# Designing a minibinder for an archaeal lipoate–protein ligase

The target is a lipoate–protein ligase from Archaea, possibly a single domain of it.

Target sequence: MLGKSVYKVPDGKLLKISLEFQGEKIISVKITGDFFLYPEEGIEAIEKSLSGKKLDRKLIAGEVSRAVQKNSIELFGISAEGIAEGVLLAGGAAK

Starting binder: GKYSHLSKRERRIAIKEIKDRAMEEYAKKNGISVDEAELIAFDEEMFGDFHKFMKKDGYTPEFKELVRDLLKNKRAFENVFGSDDAMYEIFNQ

A model of the two together, with the target as the first chain:
């Protein structure tokens, strides 16, 4: 299944999520938008950390937080919780 | 150039700050909120309106220098500008 979302993080920036999933399993995620992160390679690390994971808000936020810490990623205008919300919204919008 | 002596991190932040200011100016000139301007700038069908605005004064030689440095990593460029096609709009007239 393929789903997309556009989510404005409260007091933050715009997130655009493209989600491929089957049942409750994330296959792949692409994260774009008006946010900023450094180093820029960090976005791919975050995306890869979500593949194979359950489509669950708490688990997704945890996986993103761990990837951010492990890779020393700086997030500007978004958060692990914001990404989890965007991914869930993409899952709910899937056709 | 003006930004060539900054660290990589500082150059990326400079891009972000220039975009943020341009977004505020676009919103002001069009009588919309910054949030609405952000949605327009990243809408696939309306992305061109932001570029038309930026072409007047926003794509300065200094800004183009920063973006050329970013283009060394196309995924990073795509993250900041929403698509690869933005490269053509920024550097061609």
């Amino acid at each position: 299944m393929l789903g997309k979302s556009v989510y404005k993080v409260p007091d933050g920036k715009l997130l655009k999520i493209s989600l491929e999933f089957q049942g409750e399993k994330i296959i792949s995620v692409k994260i774009t938008g008006d946010f900023f992160l450094y180093p820029e390679e960090g976005i791919e690390a975050i995306e890869k950390s979500l593949s194979g994971k359950k489509l669950d808000r708490k688990l997704i936020a945890g996986e993103v937080s761990r990837a951010v810490q492990k890779n020393s990623i700086e997030l500007f205008g978004i958060s692990a919780e914001g990404i989890a919300e965007g991914v869930l919204l993409a899952g709910g919008a899937a056709k | 150039g003006k930004y060539s002596h900054l660290s990589k991190r500082e150059r990326r932040i400079a891009i972000k700050e220039i975009k943020d200011r341009a977004m505020e100016e676009y919103a002001k000139k069009n009588g919309i909120s910054v949030d609405e301007a952000e949605l327009i700038a990243f809408d696939e069908e309306m992305f061109g309106d932001f570029h038309k605005f930026m072409k007047k004064d926003g794509y300065t030689p200094e800004f183009k220098e920063l973006v050329r440095d970013l283009l060394k990593n196309k995924r990073a460029f795509e993250n900041v500008f929403g698509s690869d096609d933005a490269m053509y709009e920024i550097f061609n007239q």

All structures and outcomes here are computed predictions, and none comes from an experiment.

## Helix 4 and the arginines of helix 1

Q: The binder's Asp69, in helix 4, has no lasting contact with the target. Should I expect D69L to boost binding?

A: No, expect a decline from the starting design, which remains the current lead. Leu69 makes no lasting contact either, and the binder's Arg12 and Arg75 lose some packing. Any effect is probably indirect.

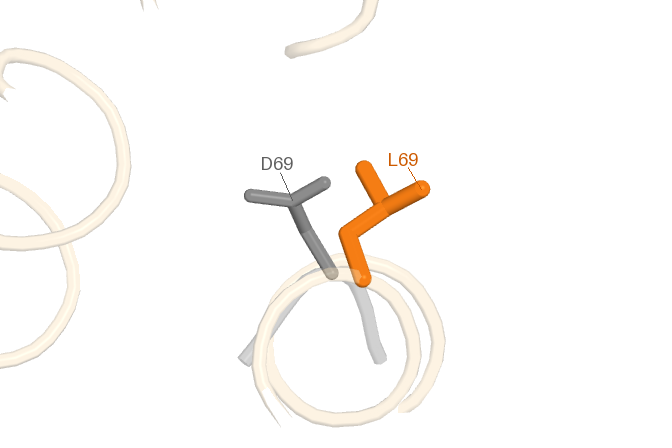
D69L has no target residue close enough to draw; close-ups show old side chains in gray, new ones in orange and target residues in blue. Here and below, any dashes link polar atoms that lie close in one sampled model; the text counts only contacts that most of the models share.

Q: The binder's Arg9 lies against target Tyr38 and forms a salt bridge with target Glu74. Would you keep the R9Q variant or drop it?

A: Drop it; predicted binding suffers. Gln9 still touches Tyr38, but an uncharged amide cannot form the salt bridge, which likely explains the loss.

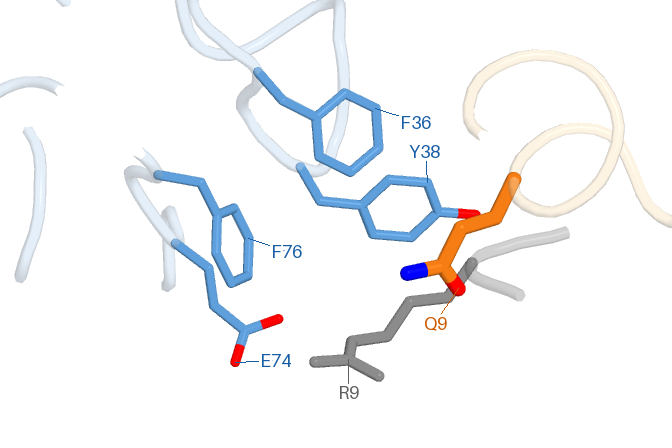
R9Q with target Phe36, Tyr38, Glu74 and Phe76.

Q: The binder's Arg12 rests on target Phe36 and Tyr38 and pairs with target Glu40, while its Asp35 pairs with target Lys8. Claim: the variant with R12M and D35H binds about as well as the current lead. True or false?

A: True in the model, so the lead stands. Both salt bridges go, but Met12 and His35 keep the packing. A new bridge from binder Lys8 to target Glu41 may compensate.

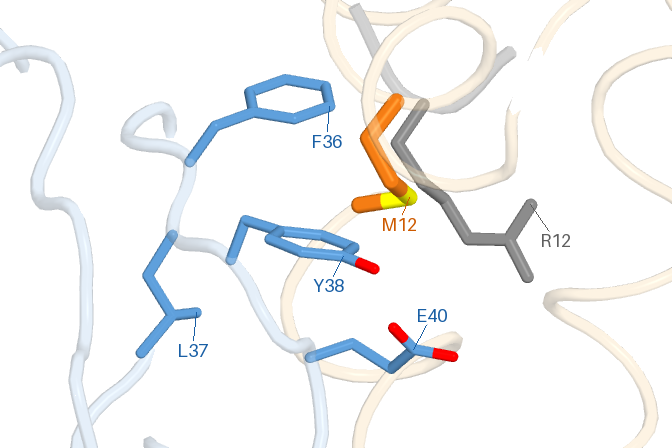
R12M with target Phe36, Leu37, Tyr38 and Glu40.

## Helix 2 and the surrounding contacts

Q: Glu38, in the binder's helix 2, pairs with target Lys8, touches target Lys13, Leu14 and the like-charged Asp34, and hydrogen-bonds to Leu14's backbone. Is the E38Y variant worth pursuing?

A: No, it is predicted to bind worse. Tyr38 touches only Asp34, which loses contact with binder Lys19 and Phe42. The ring may be too bulky here, displacing its neighbors.

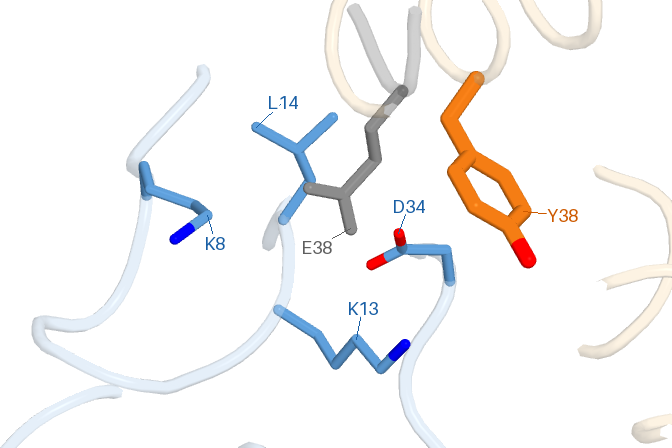
E38Y with target Lys8, Lys13, Leu14 and Asp34.

Q: E38I replaces the same glutamate, and N73Q lengthens a binder loop residue that rests against target Glu40. Does this pair strengthen the binder's hold?

A: No, predicted binding gets much weaker. The model cannot place this variant reliably, so its contacts are unknown, and either edit or both could be responsible.

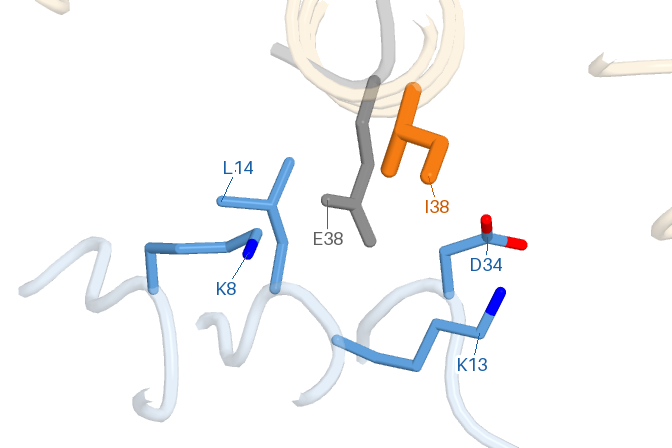
E38I with target Lys8, Lys13, Leu14 and Asp34.

Q: R9G removes the binder side chain that meets target Tyr38 and Glu74, and L39M replaces a leucine lying on target Leu14. Should I expect a boost?

A: No, expect a decline, with no reliable placement on the target. Losing Arg9's charge would fit the R9Q result, and glycine tends to loosen helices, but L39M may contribute too.

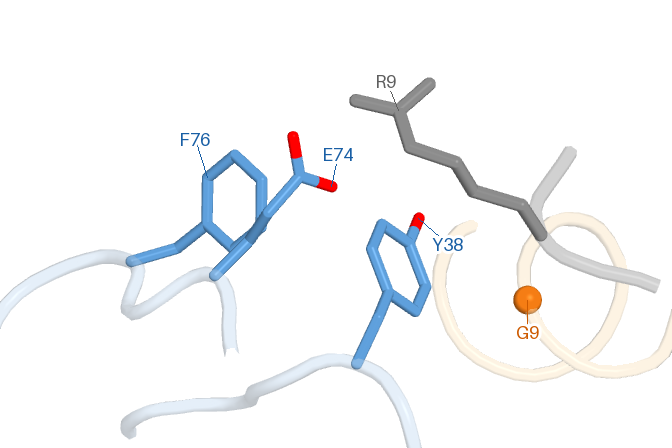
R9G with target Tyr38, Glu74 and Phe76.

Q: R12L alone replaces the arginine touching target Phe36, Tyr38 and Glu40. Would you keep this variant or drop it?

A: Either way; predicted binding doesn't shift, and the lead retains Arg12. Leu12 loses the salt bridge but covers both rings, as methionine did. Nonpolar contact seems sufficient here.

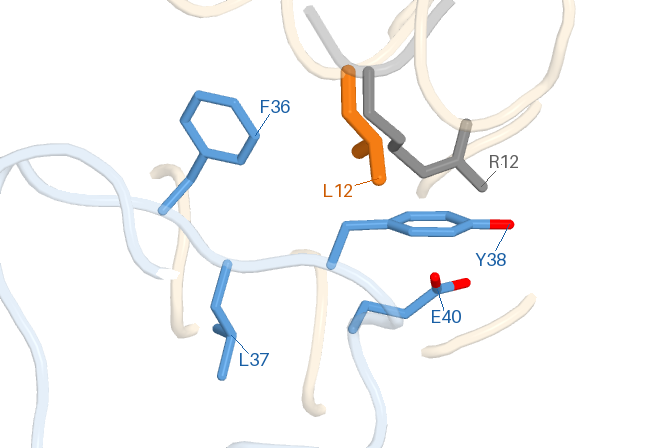
R12L with target Phe36, Leu37, Tyr38 and Glu40.

Q: E38A trims the glutamate beside target Lys8 and Leu14, and E78D shortens one that pairs with target Lys30. Claim: this variant and the current lead bind about equally. True or false?

A: True, as predicted by the model; neither edit is adopted. Ala38 touches only Leu14, and Asp78 loses Lys30. Glu38's polar contacts therefore look dispensable, pointing to bulk as the trouble with tyrosine.

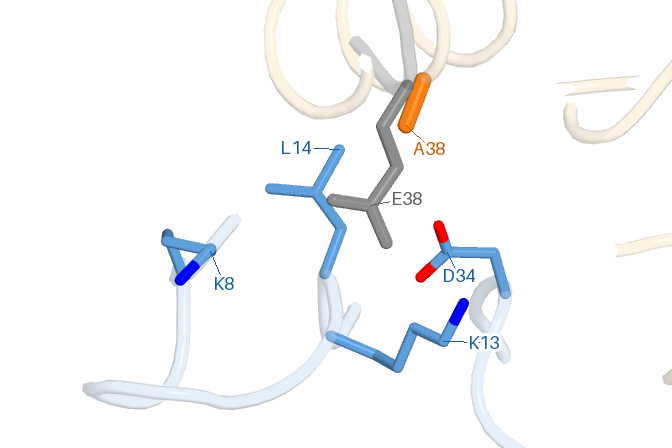
E38A with target Lys8, Lys13, Leu14 and Asp34.

Q: E78A alone removes the binder's partner for target Lys30. Is this variant worth pursuing?

A: Not for binding, which is predicted to be unchanged, so Glu78 stays. Ala78 makes no lasting contact. The salt bridge probably adds little, as is common for charge pairs exposed to water.

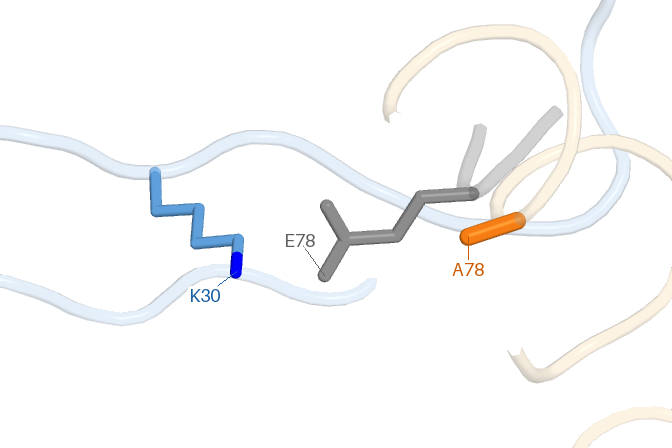
E78A with target Lys30.

Q: The binder's Asn73 sits against target Glu40. Does N73R strengthen the binder's hold?

A: No, predicted binding gets much weaker, and no dependable bound structure emerges. Arginine suits the nearby acids in charge but may be too long. The variant containing the longer Gln73 also fared badly, albeit with a second edit.

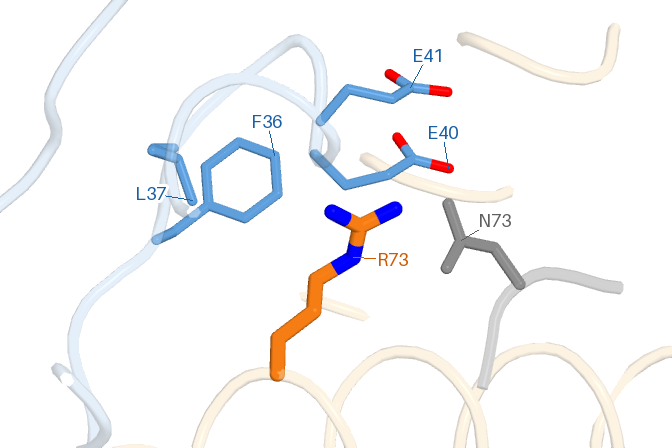
N73R, laid onto the earlier design's pose, with target Phe36, Leu37, Glu40 and Glu41.

Q: The binder's Phe42 covers target Leu14, Gly33 and Asp34, with a backbone hydrogen bond to target Lys16. Should I expect a boost from F42Y combined with N73D, beside target Glu40?

A: No, expect no change; the lead stands. Tyr42 preserves those contacts and adds a hydrogen bond to Asp34, while Asp73 sits near the like-charged target Glu41. A gain and a penalty may cancel, or both may be small.

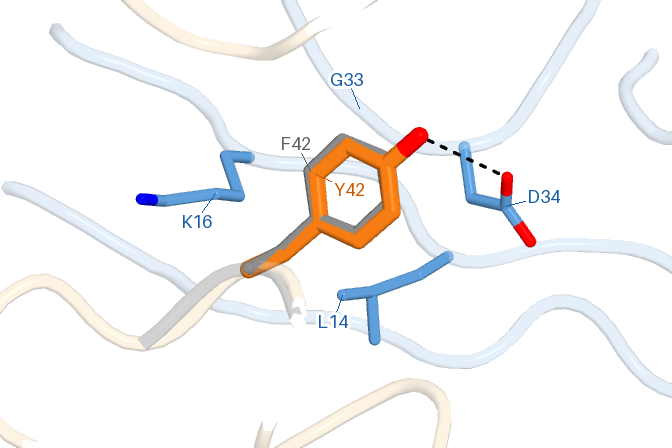
F42Y with target Leu14, Lys16, Gly33 and Asp34.

Q: F42L removes that same ring, and E44G removes a binder side chain that only grazes target Lys16. Would you keep this variant or drop it?

A: Drop it; predicted binding suffers. Leu42 reaches only Gly33, Gly44 has no lasting contact, and binder Glu38 loses its hydrogen bond to target Leu14. Reduced packing is a plausible cause, though glycine's flexibility could also matter.

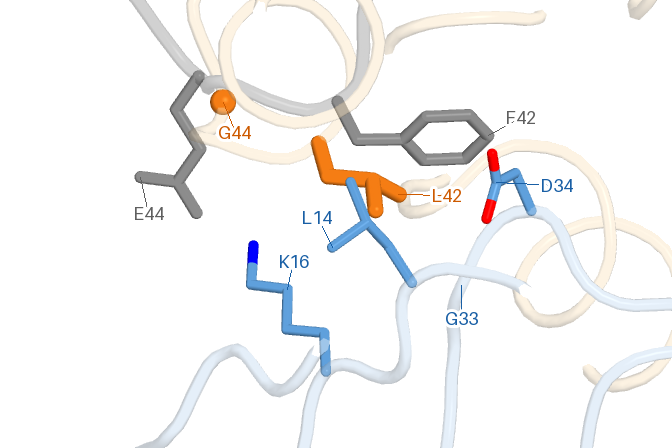
F42L and E44G with target Leu14, Lys16, Gly33 and Asp34.

## Helices 1 and 5 along the target's Gly33–Phe35 loop

Q: Glu17, in the binder's helix 1, has no lasting target contact. Claim: the E17Q variant and the current lead bind about equally. True or false?

A: False; the variant is predicted to bind better and becomes the current lead. Gln17 makes no contact either, but binder Lys16 takes over from Lys19 in pairing with target Asp34 and also bonds to its backbone. Removing the neighboring negative charge may free Lys16 to do so.

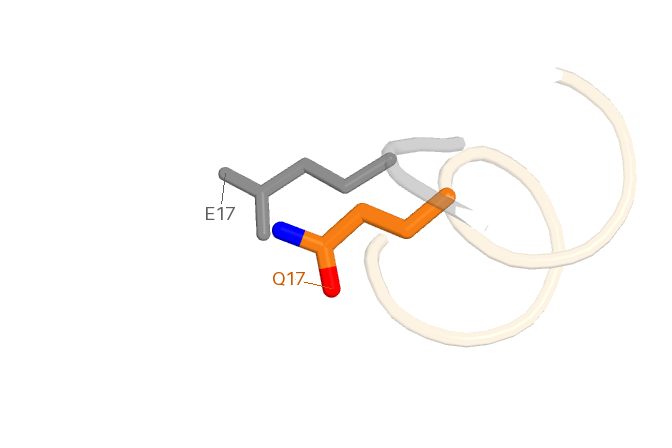
E17Q, with no target residue close enough to draw.

Q: Besides engaging target Asp34, binder Lys16 now touches target Phe35 and lies near the like-charged target Lys13. Binder Val80 only brushes target Gly33. Is the variant with K16Q and V80M worth pursuing?

A: Yes, it is predicted to bind better, and both edits join the lead. Gln16 keeps the hydrogen bond to Asp34's backbone without repelling Lys13, and binder Lys19 regains its salt bridge. Met80 lies on target Phe36 and bonds backbone to backbone with Phe35. Either edit could account for the gain.

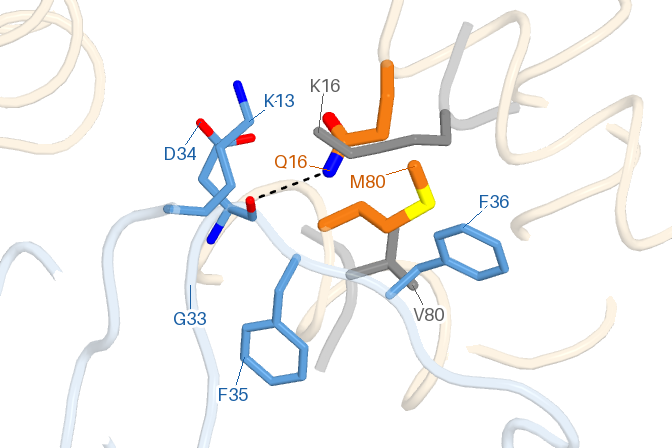
K16Q and V80M with target Lys13, Gly33, Asp34, Phe35 and Phe36.

Q: The binder's Glu78 now pairs with target Lys30, touches target Thr32 and bonds backbone to backbone with target Gly33. Does E78W strengthen the binder's hold?

A: No, predicted binding gets weaker. Trp78 lies against Lys30 and Thr32, but the salt bridge and Gly33 bond vanish, as does binder Arg75's bond to the backbone of target Ile31. Since alanine was tolerated in the starting design, bulk disturbing these backbone bonds seems likelier than lost charge.

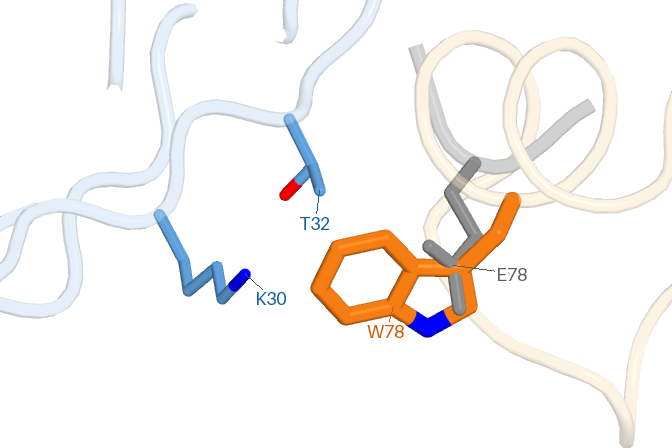
E78W with target Lys30 and Thr32.

Q: The binder's Tyr26 has no lasting target contact. Should I expect Y26F to boost binding?

A: No, expect no change, so Tyr26 stays. Phe26 is also out of contact, suggesting that the hydroxyl does little for the interface.

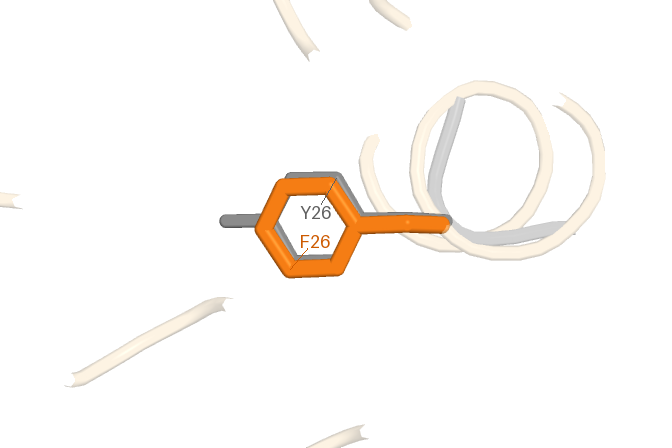
Y26F, with no target residue close enough to draw.

Q: Met23, one helical turn earlier in the binder, also lacks a lasting contact. Would you keep the M23Y variant or drop it?

A: Keep it; predicted binding improves, making this the current lead. Tyr23 rests against target Asp34 and hydrogen-bonds to it. A rigid ring with a polar tip probably suits this acidic residue, outweighing the contacts lost elsewhere.

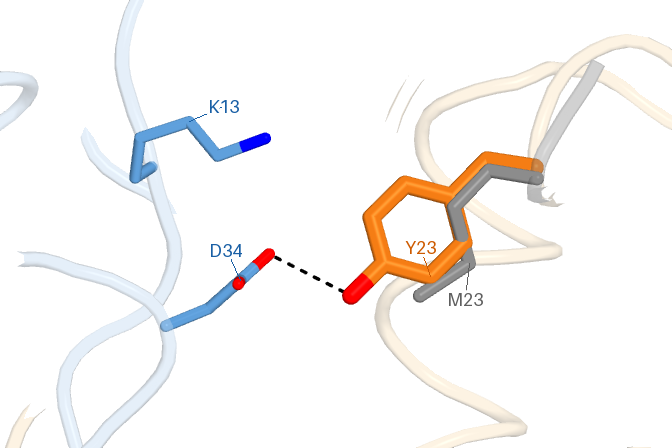
M23Y with target Lys13 and Asp34.

Q: The binder's Phe81 bonds backbone to backbone with target Gly33. Claim: the F81M variant and the current lead bind about equally. True or false?

A: False; the variant is predicted to bind far worse and is dropped. Met81 loses that bond, binder Glu78 and Asn79 lose theirs to Gly33, and Asn79 also lets go of target Asp34. The ring may hold this stretch in shape for backbone pairing.

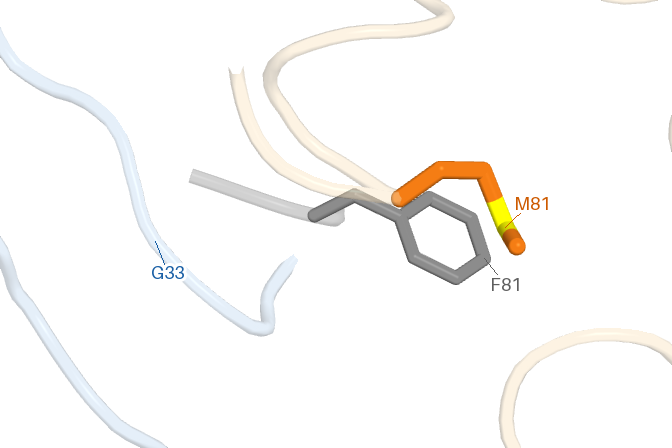
F81M with target Gly33.

## The whole interface

The best design carries K16Q, E17Q, M23Y and V80M. It is predicted to bind far better than the starting design, with a confidently modelled interface.

Final binder: GKYSHLSKRERRIAIQQIKDRAYEEYAKKNGISVDEAELIAFDEEMFGDFHKFMKKDGYTPEFKELVRDLLKNKRAFENMFGSDDAMYEIFNQ

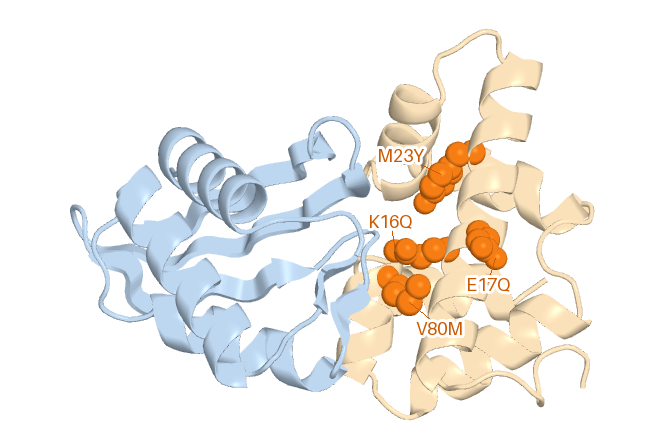
The final complex, with the target pale blue, the binder pale orange and side chains that differ from the start as orange spheres.

The predictions favor a binder that grips the target's Gly33–Phe35 loop. Binder residues 78–82 pair with its backbone, apparently supported by Phe81, while Met80 covers target Phe36. Around target Asp34, the favored arrangement has hydrogen-bonding Gln16 and Tyr23, positive Lys19 and an aromatic ring at 42, with neutral Gln17 nearby.

Along helix 1, the predictions favor arginine at binder position 9 to meet target Glu74, and a side chain at 12 with enough nonpolar surface to cover target Phe36. The salt bridges from positions 12, 35, 38 and 78 appear replaceable.

They disfavor bulky rings at binder positions 38 and 78, long side chains at 73, leucine at 69, and removing the ring at 81 or, less certainly, at 42.